Biochemist: The target is a PqqD family protein from Megasphaera massiliensis: MEYKVVYDWIKDKKPLNKALKSKDNQDLLIVCSSSLDIYYFNTTAALILKAANGKNTVDEIKKMFLMRFEVDESQLETDLVDTIRDLQWKNLIVLEA

The starting binder is an antibody Fv, numbered sequentially along each chain: VH: QVQLVQSGAELKKPGASVKLSCKASGYTSTDILISWVKQATGQGLEWIGEIFPQFDVTYYNEKFKGRATLTADKSTSTAYMELRSLRSEDSAVYFCARNNKRNGEIIWGTGTTVTVSS VL: DIQMTQSPSSLSASVGDRVTITCKASDHIYKSLAWYQQKPGQAPRLLISGASKLKTGVPSRFSGSGTGKDYTLTISSLQPEDFATYYCQQLNGWSLTFGGGTKVEIK

The predicted pose of the binder on its target:
Amino acid sequence: MEYKVVYDWIKDKKPLNKALKSKDNQDLLIVCSSSLDIYYFNTTAALILKAANGKNTVDEIKKMFLMRFEVDESQLETDLVDTIRDLQWKNLIVLEA
Amino acid sequence: QVQLVQSGAELKKPGASVKLSCKASGYTSTDILISWVKQATGQGLEWIGEIFPQFDVTYYNEKFKGRATLTADKSTSTAYMELRSLRSEDSAVYFCARNNKRNGEIIWGTGTTVTVSS
Amino acid sequence: DIQMTQSPSSLSASVGDRVTITCKASDHIYKSLAWYQQKPGQAPRLLISGASKLKTGVPSRFSGSGTGKDYTLTISSLQPEDFATYYCQQLNGWSLTFGGGTKVEIK
Repeated sequence: MEYKVVYDWIKDKKPLNKALKSKDNQDLLIVCSSSLDIYYFNTTAALILKAANGKNTVDEIKKMFLMRFEVDESQLETDLVDTIRDLQWKNLIVLEA
Repeated sequence: QVQLVQSGAELKKPGASVKLSCKASGYTSTDILISWVKQATGQGLEWIGEIFPQFDVTYYNEKFKGRATLTADKSTSTAYMELRSLRSEDSAVYFCARNNKRNGEIIWGTGTTVTVSS
Repeated sequence: DIQMTQSPSSLSASVGDRVTITCKASDHIYKSLAWYQQKPGQAPRLLISGASKLKTGVPSRFSGSGTGKDYTLTISSLQPEDFATYYCQQLNGWSLTFGGGTKVEIK
């Protein structure tokens, strides 16, 4: 398990939301990717996408989550790595310098 | 200690806008999350939205999206809430709150009364 | 948005009574729930976070429990200073909704 290493690699990168469209529906964010795929996200991914403005680093997004949620920091880093990888795979974010 | 000083009472006509302020006084940390809450007379609490001033990120209750705008001025440690197209049901006390859910700290402002009447 | 249904809307009780207030979420909120106390003319006061985590300075007669969609605030022995209105708030969604409140009055 190399979550710490991966987090340290991405922590200074700036996620930028690349979704074509998004719409809130109850507790879910409905998102259309640039490849026209439709995805449904709950809170964590939805909040990352809403914070991914190309100006905030992954580490800054972590700080926002720590202010908003009662979560363990190490577990949050793991969750951010997993979620960011998933969003990249779905063409919904890019990580900029 | 930290206090949240809110702007004074507002009397407005229907259709007008109001911009409320919430200033942190005393020493504040760099990690600030400001929430806004509405409470109409004799009614419950209603979350309007929140802002992370350092990161320029806002989240809104869908009910208020399009009418409410949250902003902040980091140089003056002041958060703002603007509410447009006012109606009589917007008459309420509006609270700001600074919180950090990680450690469970929350500081409430004293509230600003907004009255909307013809 | 996750809706919070709080009950009862009001209750009358005597000093020393055990008081139970419930909140039901329209979807699972995974214990991301806070309880607040509010007295007339005052801002709310946080009592409990994480459904059950008592905040520093809050008397031990207050307790919270629950999982999934169903949450409870209990006051084991009501004191004169506990006559107030109580609100739950869910923190799981990106919209942070409150319950409708429970006014606890002197019988």

How does it sit?

Structural biologist: Mainly against the target's helix bearing Met64, Met67 and Arg68. Heavy-chain Phe52 lies against all three, and heavy-chain Glu50 forms a salt bridge with Arg68. Light-chain Trp94 reaches the target's Asp24, Leu47 and Lys50. All structures and outcomes here come from computer prediction, not measurement. Any residue I mention without a chain belongs to the target.

Biochemist: Does methionine in place of both heavy-chain Phe52 and Phe55 help or harm predicted binding?

Structural biologist: It harms it greatly, leaving no reliable pose. Both rings rested on Met64, and flexible methionines may not replace their broad surfaces, though the two effects can't be separated.

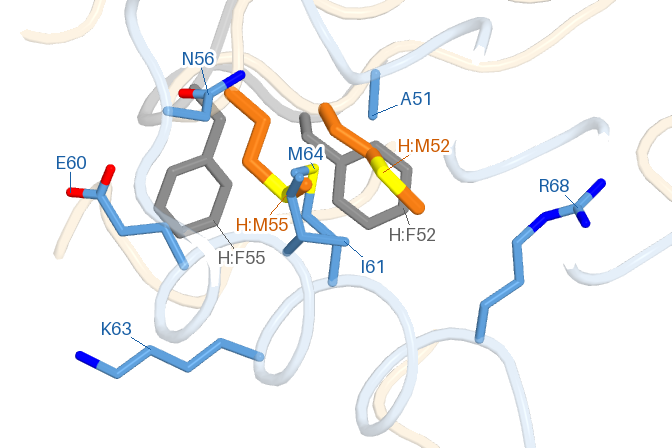
Methionines in place of heavy-chain Phe52 and Phe55, overlaid on the earlier pose near Met64 and Arg68, with old side chains gray, new ones orange and target residues blue. The close-ups each come from a single predicted structure, whose polar contacts are dashed; the description keeps to bonds found in a majority of the models.

Biochemist: Would lysine in place of light-chain Leu96 bind better or worse?

Structural biologist: Worse, in the prediction. Lysine touches Arg68 as leucine did, but probably suffers from bringing two positive charges together. The heavy chain also loses backbone hydrogen bonds to Leu66 and Met67.

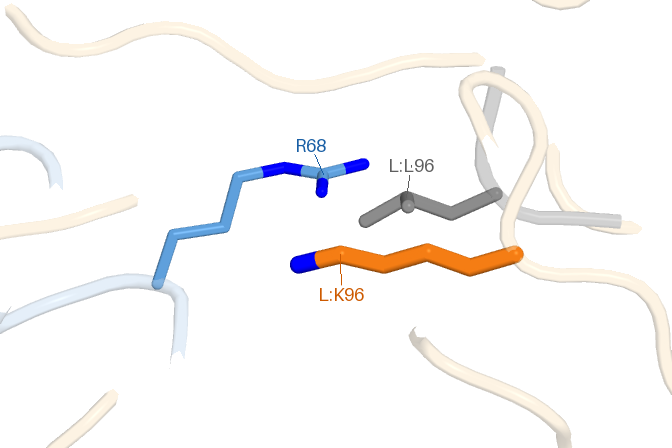
Lysine in place of light-chain Leu96, with the target's Arg68.

Biochemist: Do lysine in place of heavy-chain Tyr59 and glycine in place of heavy-chain Asn100 raise affinity?

Structural biologist: No, predicted affinity is about unchanged. Tyrosine's contacts with Leu47 and Lys50 go, and lysine sits near the like-charged Arg68. Glycine, like asparagine, only grazes Met67. New contacts elsewhere may compensate, but the starting sequence remains the working design.

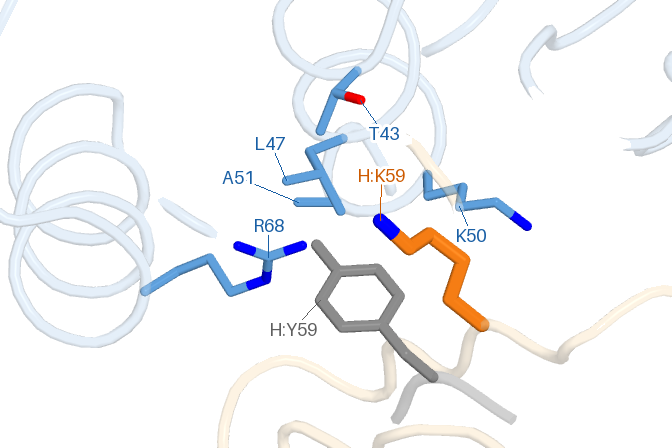
Lysine in place of heavy-chain Tyr59, with the target's Leu47, Lys50 and Arg68.

Biochemist: Is tyrosine in place of heavy-chain Glu50 helpful or harmful?

Structural biologist: Very harmful, by prediction, and no dependable pose emerges. A bulky, neutral ring cannot make the salt bridge to Arg68, which suggests that charge pair anchors the interface.

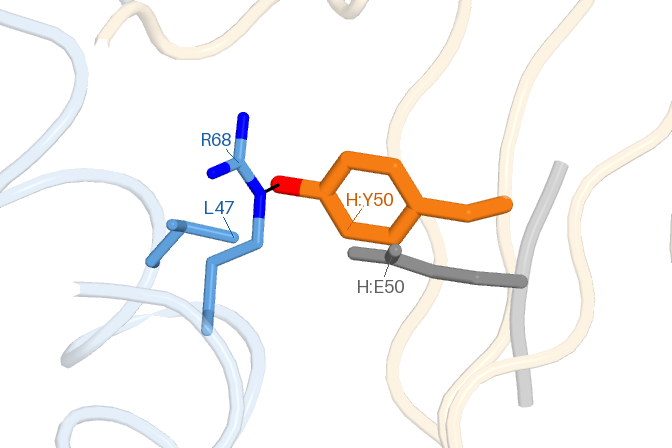
Tyrosine in place of heavy-chain Glu50, with the target's Leu47 and Arg68.

Biochemist: How does leucine in place of heavy-chain Phe52 compare with the working design?

Structural biologist: Its modelled binding is far worse, with no trustworthy pose. Leucine is still hydrophobic, so the ring's size and flat face against Met64, Met67 and Arg68 seem to matter.

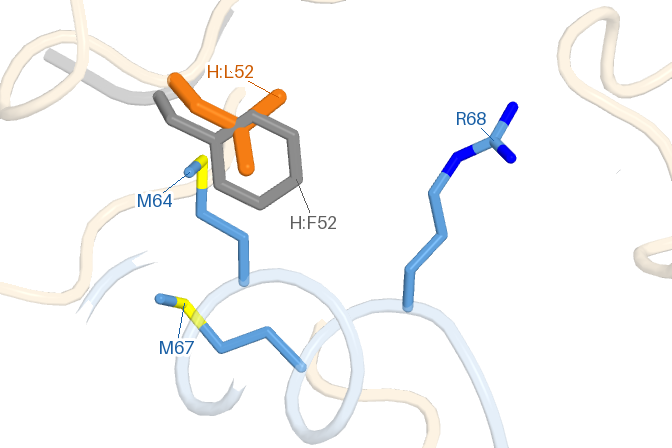
Leucine in place of heavy-chain Phe52, overlaid on the earlier pose by Met64, Met67 and Arg68.

Biochemist: Take asparagine in place of heavy-chain Lys101, with lysine in place of light-chain Gly93, tyrosine in place of light-chain Trp94 and alanine in place of light-chain Leu96. Is affinity gained?

Structural biologist: Yes, predicted affinity improves, and this becomes the working design. The asparagine hydrogen-bonds to Arg68's backbone and removes a positive charge beside it. The tyrosine lies on Thr43 and Arg68, giving up tryptophan's contacts with Asp24, Leu47 and Lys50. The new lysine and alanine make only glancing contact. No single substitution can claim the gain.

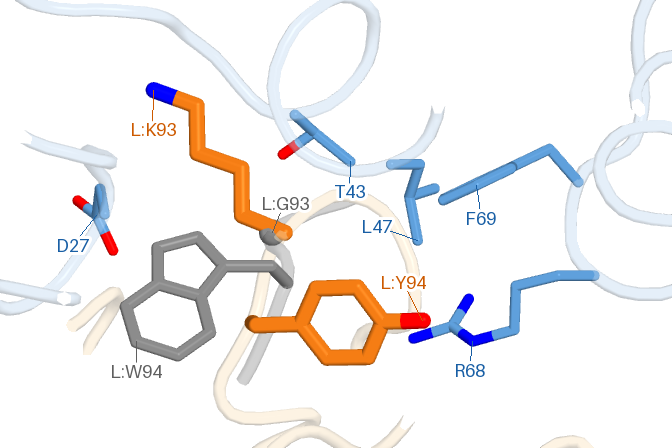
Tyrosine and lysine in place of light-chain Trp94 and Gly93, near Asp27, Thr43 and Arg68, with the old binder overlaid on the new pose.

Biochemist: Do asparagine in place of light-chain Ser49 and isoleucine in place of light-chain Lys93 help or harm?

Structural biologist: They harm predicted binding. Neither residue at 49 holds a steady contact. Isoleucine finds Ala51, Met64 and Phe65, but the pose shifts, and heavy-chain Glu50 and Phe52 no longer pack against Arg68. That may outweigh the new hydrophobic contacts.

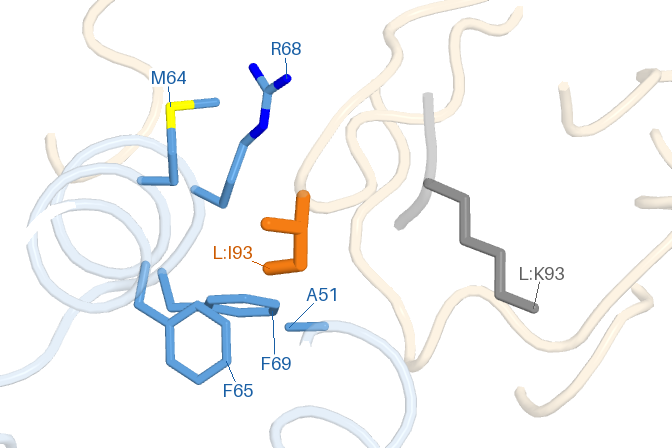
Isoleucine in place of light-chain Lys93, near Ala51, Met64 and Phe65, with the old binder overlaid on the new pose.

Biochemist: Would tyrosine in place of heavy-chain Phe55 bind better or worse?

Structural biologist: Neither; the prediction is about the same, so phenylalanine stays. Both rings cover Asn56, Glu60 and Met64, and the hydroxyl appears merely tolerated. A backbone hydrogen bond to Asn56 forms, while light-chain Lys53 loses its salt bridge to Glu70.

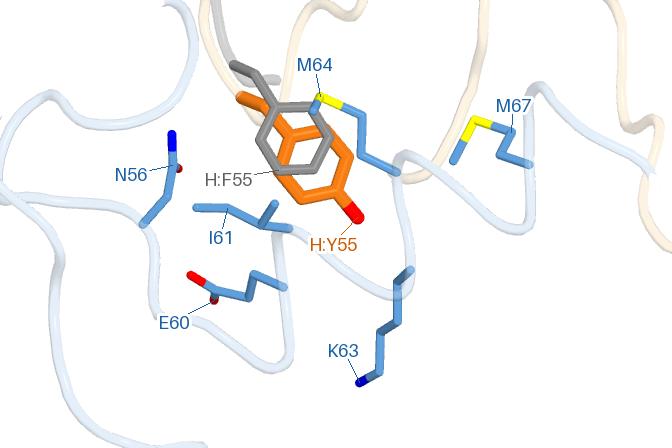
Tyrosine in place of heavy-chain Phe55, with the target's Asn56, Glu60 and Met64.

Biochemist: Is isoleucine in place of heavy-chain Leu33 a gain-of-affinity substitution?

Structural biologist: Yes, computed affinity improves, and it joins the working design. Both side chains touch Met67 and Arg68, so the contacts offer no clear explanation. Isoleucine's earlier branch point may simply fit better.

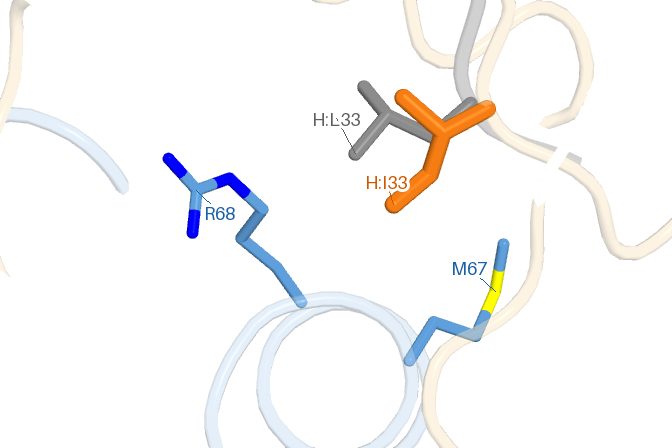
Isoleucine in place of heavy-chain Leu33, with the target's Met67 and Arg68.

Biochemist: Tell me whether lysine in place of heavy-chain Asn100 helps or harms.

Structural biologist: It is predicted to harm. Asparagine now rests against Met67, whereas lysine hardly reaches it, and the neighbouring loop contacts rearrange. Glycine was tolerated here in an earlier pair, so lysine's length or charge may be the trouble.

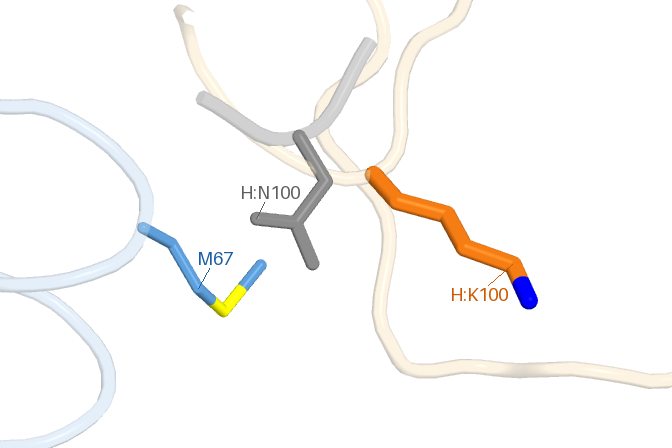
Lysine in place of heavy-chain Asn100, with the target's Met67.

Biochemist: In the present working design, is leucine in place of heavy-chain Phe52 better or worse?

Structural biologist: Worse, as modelled, though this time a pose holds. Leucine keeps Met64 but loses Arg68, consistent with an aromatic face suiting arginine's flat, charged end.

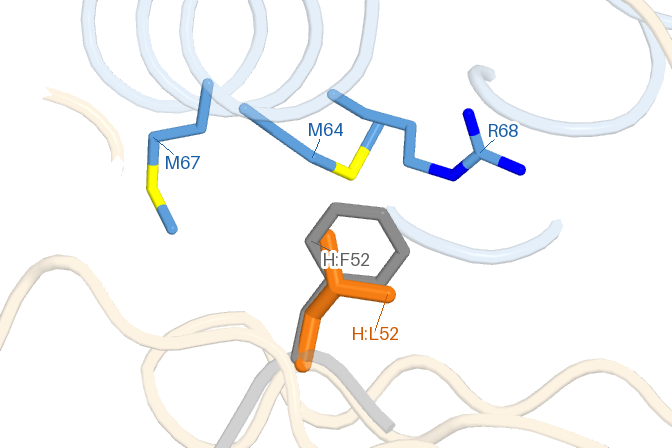
Leucine in place of heavy-chain Phe52, with the target's Met64, Met67 and Arg68.

Biochemist: Does valine in place of heavy-chain Tyr59 raise affinity?

Structural biologist: Yes, expected affinity rises, and valine is carried forward. It only brushes Leu47 and Lys50, where tyrosine packed, while heavy-chain Phe55 regains Asn56. The contacts don't readily explain this; perhaps a small, uncharged residue lets its neighbours settle.

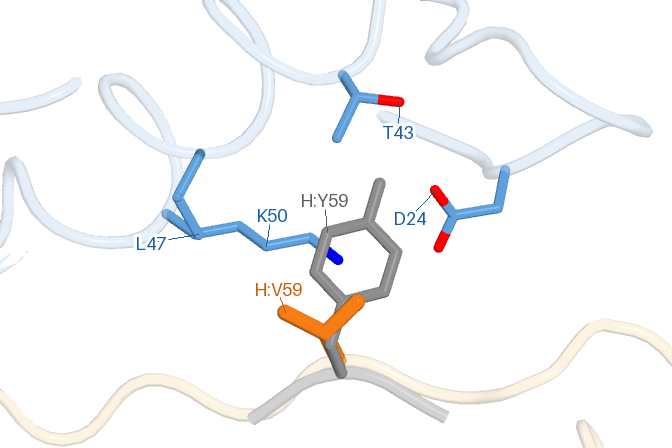
Valine in place of heavy-chain Tyr59, with the target's Leu47 and Lys50.

Biochemist: Do asparagine in place of light-chain Tyr30 and tryptophan in place of light-chain Tyr94 help or harm?

Structural biologist: They help predicted binding, and both are kept. Position 30 has no lasting contact either way. Tyrosine at 94 touched Thr43, Arg68 and Phe69; the restored tryptophan spreads across Asp24, Asp27, Leu28, Thr43 and Ala46, with backbone hydrogen bonds to Thr43 and Arg68. Its larger ring is a plausible cause, but no design isolates it.

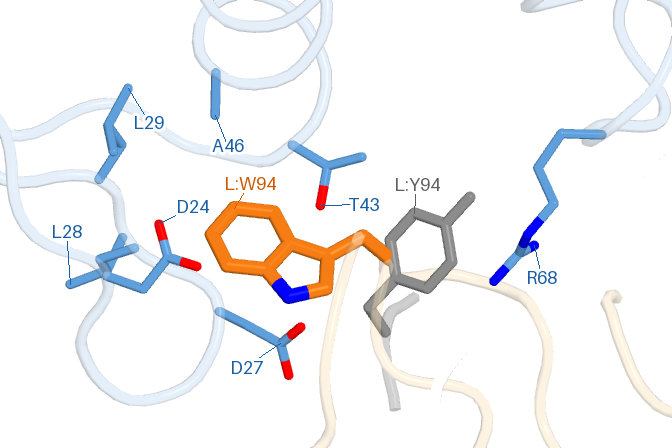
Tryptophan in place of light-chain Tyr94, with the target's Asp24, Asp27, Leu28, Thr43, Ala46 and Arg68.

Biochemist: Would proline in place of heavy-chain Ile33 bind better or worse?

Structural biologist: Far worse, the prediction says. Proline keeps Met67 but loses Arg68, and heavy-chain Asn100 comes off Met67. Its short ring and constrained backbone may both disturb the fit.

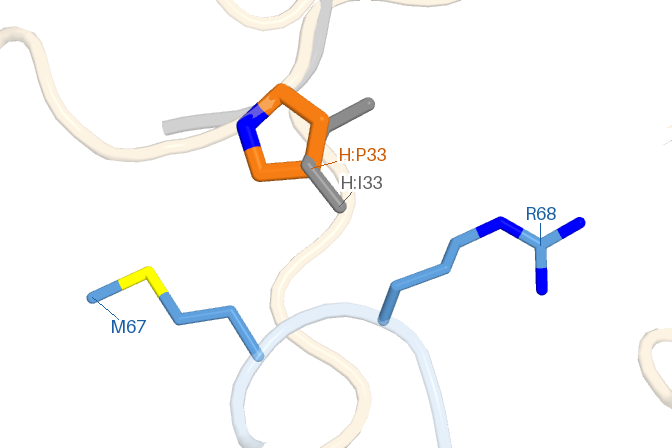
Proline in place of heavy-chain Ile33, with the target's Met67 and Arg68.

Biochemist: Take phenylalanine in place of heavy-chain Asp31, isoleucine in place of heavy-chain Phe55, tyrosine in place of heavy-chain Arg102 and threonine in place of light-chain Ser49. Is affinity gained?

Structural biologist: No, predicted affinity falls sharply. Aspartate's salt bridge to Lys63 disappears. Isoleucine keeps Asn56 and Met64 but misses Glu60, Lys63 and Met67. Tyrosine only skims Leu66 and Met67, where arginine packed, and threonine stays as marginal to Glu70 as serine. The blame can't be apportioned.

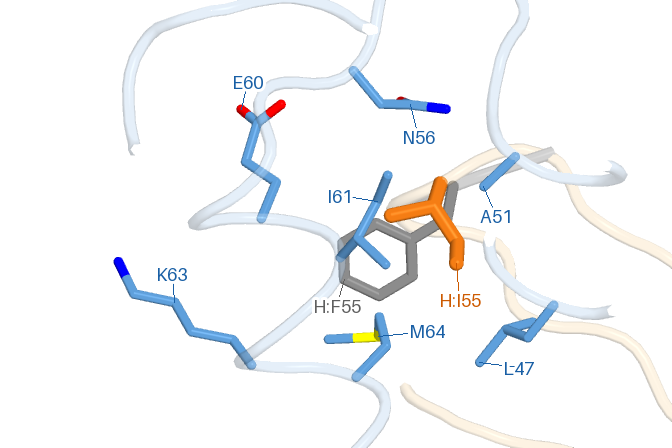
Isoleucine in place of heavy-chain Phe55, with the target's Asn56, Glu60, Lys63 and Met64.

Biochemist: Which design comes out best overall?

Structural biologist: The one with heavy-chain Ile33, Val59 and Asn101 and light-chain Asn30, Lys93 and Ala96, with light-chain Trp94 restored. It is predicted to bind far better than the start, with a confidently modelled interface: VH: QVQLVQSGAELKKPGASVKLSCKASGYTSTDIIISWVKQATGQGLEWIGEIFPQFDVTVYNEKFKGRATLTADKSTSTAYMELRSLRSEDSAVYFCARNNNRNGEIIWGTGTTVTVSS VL: DIQMTQSPSSLSASVGDRVTITCKASDHINKSLAWYQQKPGQAPRLLISGASKLKTGVPSRFSGSGTGKDYTLTISSLQPEDFATYYCQQLNKWSATFGGGTKVEIK

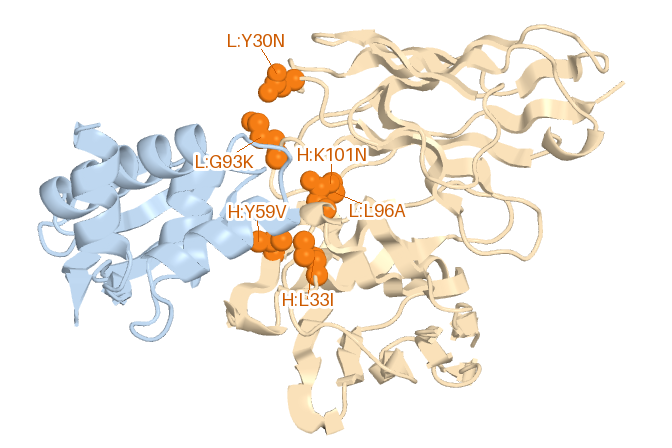
The final complex, with the target pale blue, the binder pale orange and side chains that differ from the start as orange spheres.

Biochemist: So what does this target want from a binder?

Structural biologist: The predictions favor a close fit around Arg68 and the neighbouring Met64 and Met67: an acid at heavy-chain 50, an aromatic ring at heavy-chain 52 and isoleucine at heavy-chain 33. Either phenylalanine or tyrosine suits heavy-chain 55, and valine beats tyrosine at heavy-chain 59. Less certainly, since they changed only in groups, they favor tryptophan at light-chain 94 near Asp27 and Thr43, aspartate at heavy-chain 31 facing Lys63, and heavy-chain Asn101 and Arg102 along Met67.

They disfavor giving up the Arg68 salt bridge, trading the heavy-chain Phe52 ring for an aliphatic side chain, proline at heavy-chain 33, and lysine at light-chain 96 or heavy-chain 100.